# A nanobody against a bacterial polymer-forming cytoskeletal protein

The nanobody covers a surface of β-strands and adjoining loops on a bacterial polymer-forming cytoskeletal protein. Two tyrosines and a valine offer packing surfaces there, among glutamates, asparagines and basic residues.

Target sequence: MKKRDEINAFLGSNTEFEGKLSFAGTVRIDGRFKGEIYTEGTLIVGETALIESNVYVNHIVISGEIRGNIVAGKRIEIHAPGKVFGNIEAPAVVIDEGVIFEGNCRMTKPNQSEEQKLAVVR

Starting nanobody: QWQLVESGGGLVQAGGSLRLSCTASGFTSRIPVMGWYRQTAGNEREWVAAINYGGSTNYADSVKGRFTISRDNAKNTVYLQMNSLKPEDTAVYYCAALHWSRDPDDGIRWYWGQGTPVTVSS

Residues are numbered sequentially along each chain, not by an antibody scheme. All structures are computed, and every change in binding is a prediction rather than a measurement.

Initially, binder Val33, Leu98 and Trp110 rest against the target's Tyr38 and Tyr56 patch, while binder Trp100 lies across target Val71 and its neighbors. Each mutant is made from the current lead, the best design so far, and compared with it.

## p.Trp100Leu

This CDR3 mutant is predicted to bind more weakly and is set aside. The tryptophan contacts target Val71, Gly73, Glu89, Thr108 and Pro110, and hydrogen-bonds to the Ala72 backbone. The mutant cannot be placed reliably, plausibly because leucine has neither the indole's breadth nor its hydrogen-bond donor.

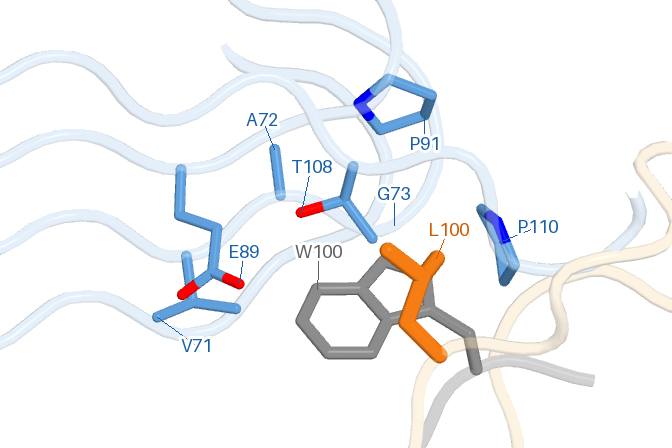
Binder p.Trp100Leu overlaid on the lead's pose, with the old side chain gray, the new one orange, and target residues, including Val71 and Pro110, blue. Throughout, dashed lines are the polar contacts of just the one model drawn; the text goes by what most predictions agree on, which may be fewer bonds.

## p.Arg30Asp + p.Gly107Ala

The pair is expected to reduce affinity and is dropped. In the lead, CDR1 Arg30 forms a salt bridge with target Glu89, though it also lies near target Arg106, and CDR3 Gly107 grazes target Asn58, Gly73 and Lys74. The mutant's pose is uncertain; charge reversal, the added methyl group or both could be responsible.

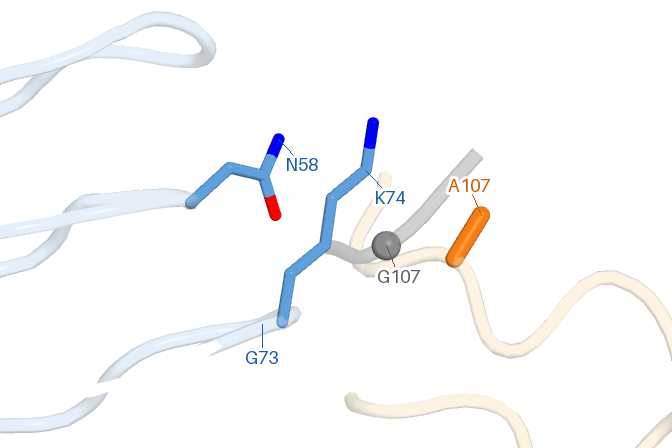
Binder p.Gly107Ala overlaid on the lead's pose, beside target Asn58, Gly73 and Lys74.

## p.Asp106Ile

This mutant is predicted to bind more tightly and becomes the current lead. The CDR3 aspartate only brushes target Asn58 and Lys74, whereas isoleucine makes a backbone hydrogen bond to that asparagine. The branched side chain may help indirectly, by settling the loop's conformation.

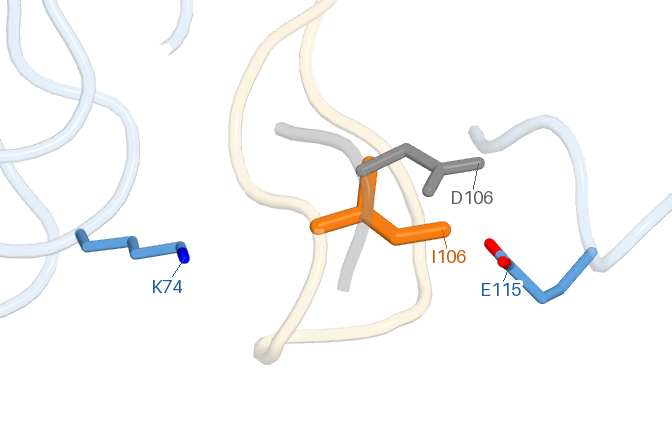
Binder p.Asp106Ile with target Lys74 and Glu115.

## p.Ser56Thr + p.Trp100Pro

Together these replacements are computed to be unfavorable, and the lead stands. CDR2 Ser56 lightly touches target Glu36 and Asn54, while binder Trp100 covers target Val71, Gly73, Glu89 and Pro110. No dependable pose emerges for the mutant. Losing the indole is a likely cause, although this pair does not separate the two effects.

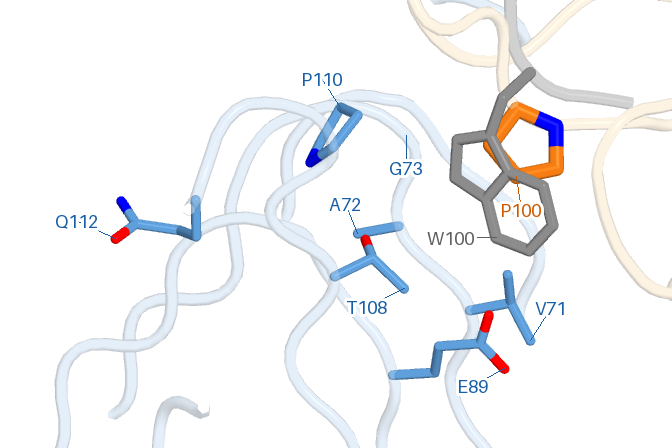
Binder p.Trp100Pro with target Val71, Gly73, Glu89 and Pro110.

## p.Gly26Tyr + p.Arg109Asn

By the model, this mutant is less likely to bind, so it is not kept. CDR1 position 26 has no lasting target contact with either side chain, and CDR3 position 109 skims target Glu40 before and after. The contacts do not explain the loss.

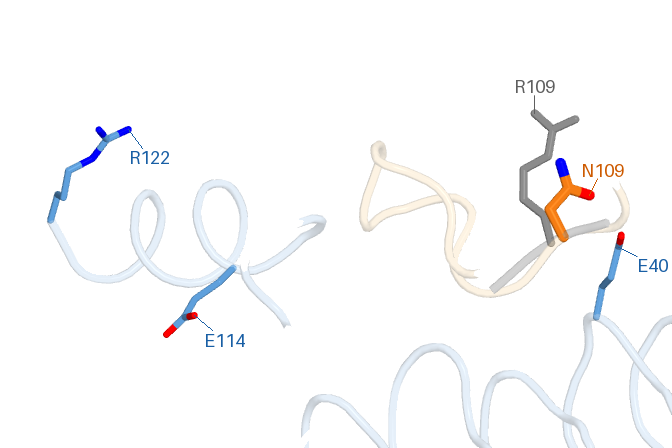
Binder p.Arg109Asn with target Glu40, Glu114 and Arg122.

## p.His99Gln

Predicted binding is essentially unchanged, and the lead keeps its histidine. Although this CDR3 position adjoins binder Trp100, neither side chain engages the target consistently, which fits the neutral result.

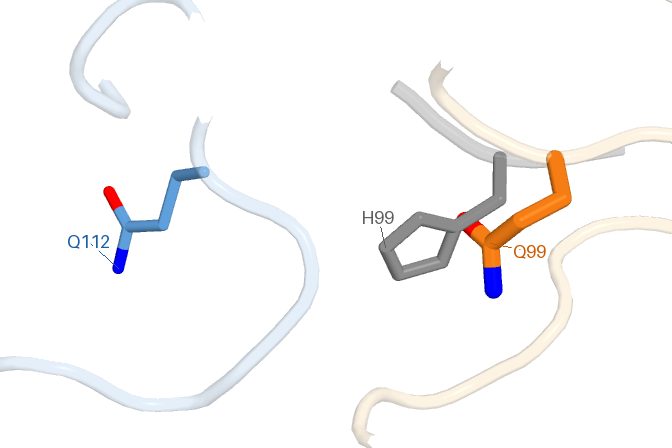
Binder p.His99Gln with target Gln112.

## p.Trp110Met

This replacement is expected to reduce affinity sharply and is discarded. CDR3 Trp110 lies against target Tyr38 and makes a backbone hydrogen bond to target Glu40. With methionine, the nanobody finds no convincing placement. A flexible thioether probably substitutes poorly for a rigid, flat ring against tyrosine.

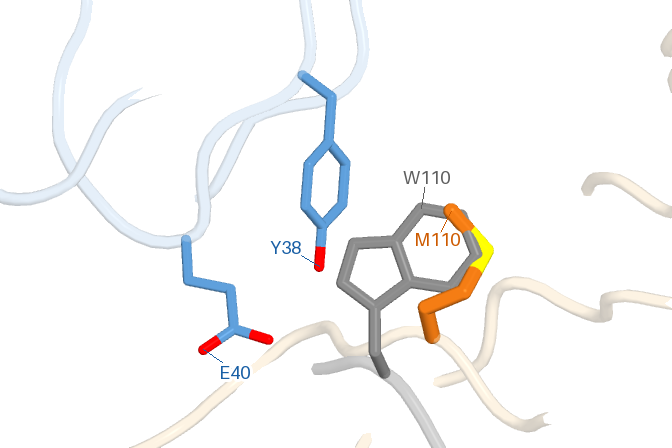
Binder p.Trp110Met with target Tyr38 and Glu40.

## p.Trp100Phe + p.Gly107Pro

The double mutant is far inferior by the score and goes no further. The lead's Trp100 spans target Val71, Gly73, Glu89 and Pro110, and its Gly107 also approaches Gly73; the mutant's contacts cannot be assigned with confidence. Phenylalanine shrinks the aromatic surface and proline restricts the backbone, so either could unsettle CDR3.

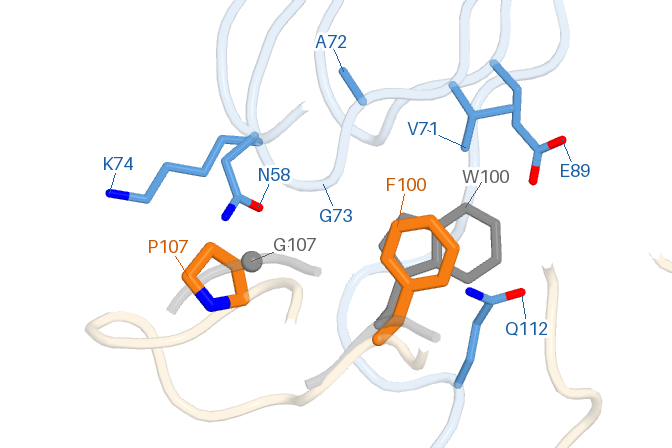
Binder p.Trp100Phe + p.Gly107Pro with target Asn58, Val71, Gly73, Lys74 and Glu89.

## p.Tyr111Phe

The replacement is computed to be about neutral, leaving the lead in place. CDR3 Tyr111 has no persistent target contact, while phenylalanine leans on target Glu114. Contact between a nonpolar ring and a flexible, charged side chain apparently adds little here.

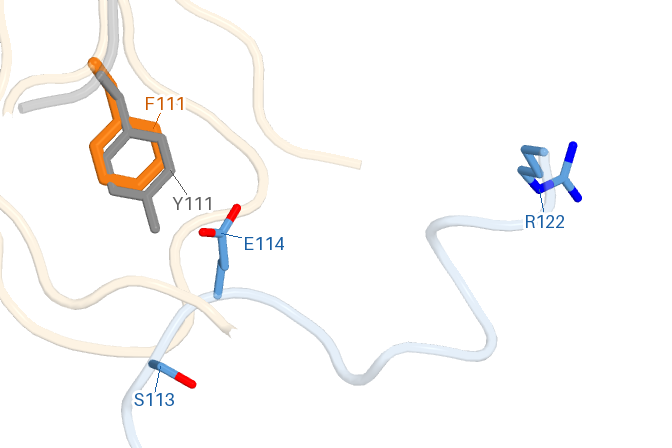
Binder p.Tyr111Phe with target Ser113, Glu114 and Arg122.

## p.Asn52Glu + p.Arg102Pro

This pair is expected to enhance affinity, and both replacements enter the current lead. In CDR2, Asn52 hydrogen-bonds to target Tyr56; the longer glutamate bonds to and packs against both Asn54 and Tyr56, despite the like charge of nearby target Glu36. In CDR3, proline gives up the arginine's contacts with target Gln112 and Ser113.

The pose also shifts. Binder Pro32, Ala50 and Trp110 gain packing against target Tyr56, Tyr38 and Glu40, respectively, while binder Trp100 loses target Gly73. Better seating on the tyrosines may explain the gain, but neither replacement can be credited alone.

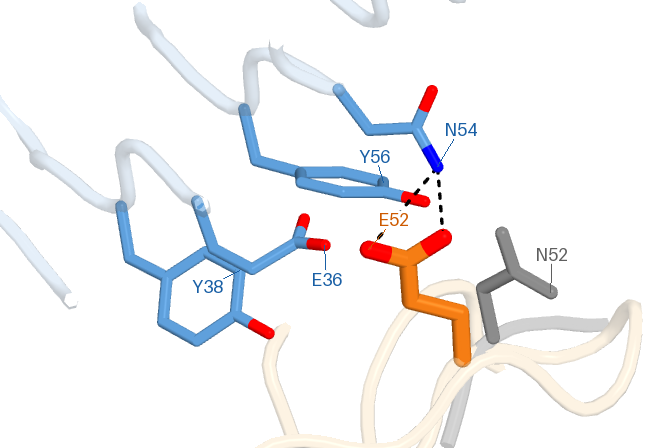
Binder p.Asn52Glu with target Glu36, Tyr38, Asn54 and Tyr56.

## p.Pro104Gly + p.Gly107Asp

This CDR3 mutant is predicted to bind much more weakly and is rejected. In the lead, Pro104 just reaches target Lys74, and Gly107 skirts target Asn58, Gly73 and Lys74. The mutant has no well-defined binding mode. Removing proline may loosen the loop, and aspartate may not fit where glycine sits.

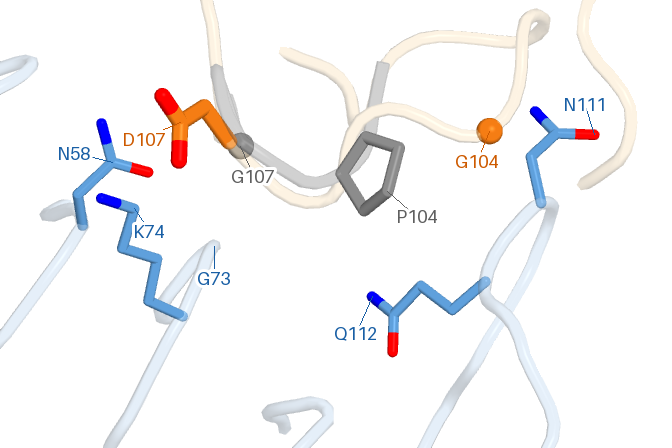
Binder p.Pro104Gly + p.Gly107Asp with target Asn58, Gly73, Lys74 and Asn111.

## p.Ser56Thr

Alone, this replacement is computed to be favorable and is carried forward. Serine's glancing contact with target Glu36 becomes packing, presumably through threonine's extra methyl group. This suggests that p.Trp100Pro drives the loss in the earlier pairing, although the lead has since changed.

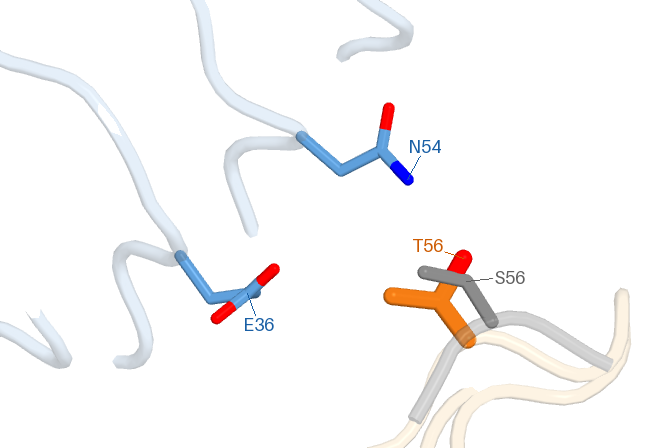
Binder p.Ser56Thr with target Glu36 and Asn54.

## p.Ser29Ala

The mutant is superior by the score and takes over as the current lead. CDR1 Ser29 has no regular target partner, and alanine makes only marginal contact with target Pro110. A methyl group suits proline's nonpolar ring, but so faint a contact hardly explains the gain.

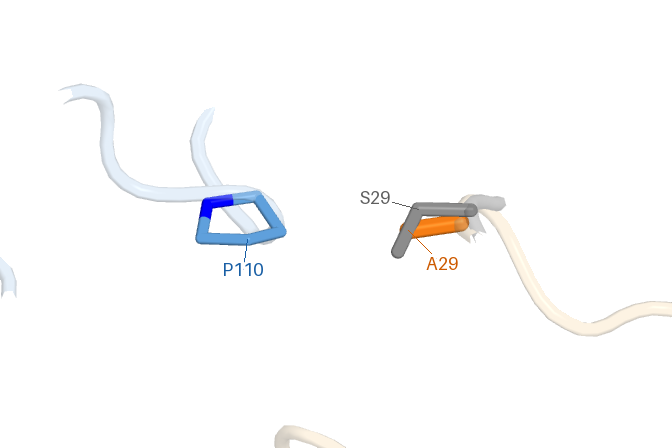
Binder p.Ser29Ala with target Pro110.

## p.Pro32Ser + p.Asp103Glu

By the model, this mutant is far less likely to bind, and neither replacement is retained. CDR1 position 32 still rests on target Tyr56, and CDR3 position 103 still grazes target Asn111. Elsewhere, binder Leu98 gains contact with target Tyr38, but binder Asp105 and Ile106 lose their backbone hydrogen bonds to target Lys74 and Asn58. Those losses may account for the result, whichever replacement causes them.

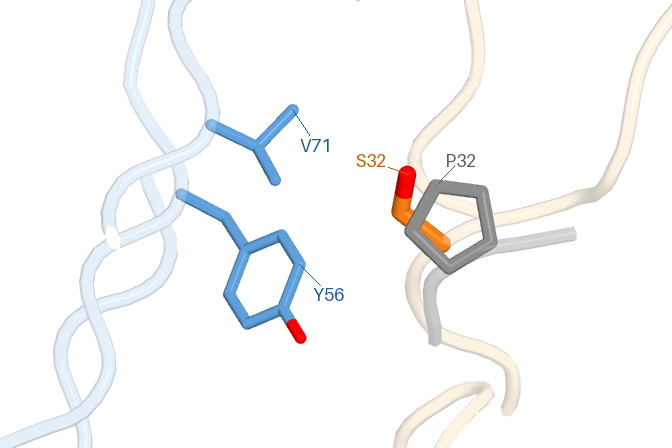
Binder p.Pro32Ser with target Tyr56 and Val71.

## p.Gly107Leu

The replacement is computed to be strongly unfavorable, so the lead keeps glycine. That residue passes close to target Asn58, Gly73 and Lys74, and with leucine no trustworthy complex is obtained. Limited room, or a backbone shape that needs glycine, would fit both this result and the paired mutants carrying alanine, proline or aspartate here.

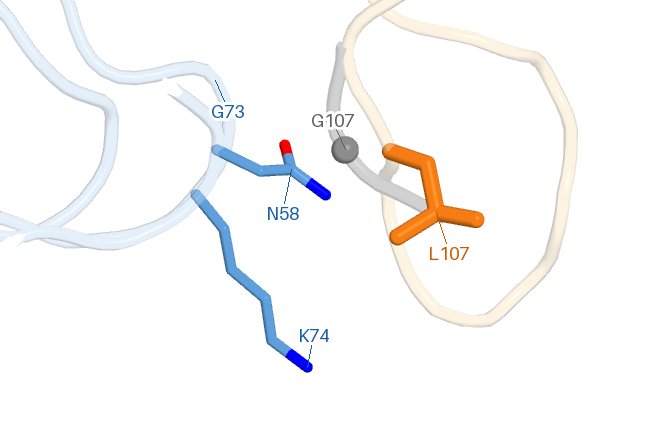
Binder p.Gly107Leu with target Asn58, Gly73 and Lys74.

## The final design

The best design carries p.Ser29Ala + p.Asn52Glu + p.Ser56Thr + p.Arg102Pro + p.Asp106Ile. It is predicted to bind much more tightly than the starting nanobody, and its interface is modelled with confidence.

Final sequence: QWQLVESGGGLVQAGGSLRLSCTASGFTARIPVMGWYRQTAGNEREWVAAIEYGGTTNYADSVKGRFTISRDNAKNTVYLQMNSLKPEDTAVYYCAALHWSPDPDIGIRWYWGQGTPVTVSS

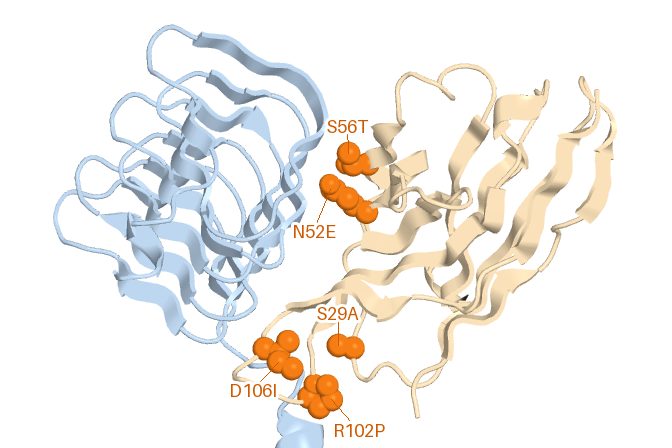
The final complex, with the target pale blue, the binder pale orange and side chains that differ from the start as orange spheres.

## What this target wants from a binder

The predictions favor tryptophan at two CDR3 positions: binder 100, over target Val71, Glu89 and Pro110, and binder 110, against target Tyr38 and Glu40. Nonpolar binder residues Pro32, Val33, Ala50 and Leu98 help cover the target's tyrosines.

In CDR2, they favor threonine at 56 against target Glu36. Glutamate at 52, tested only together with Pro102, supplies hydrogen bonds to target Tyr38, Asn54 and Tyr56 in the final model.

Loop shape appears important too. The favored CDR3 keeps glycine at 107 and makes backbone hydrogen bonds from Asp105 to target Lys74 and from Ile106 and Ile108 to target Asn58. The predictions argue against shrinking either tryptophan, adding bulk at 107 or disturbing those backbone bonds. Even a residue with very little target contact can be costly to replace.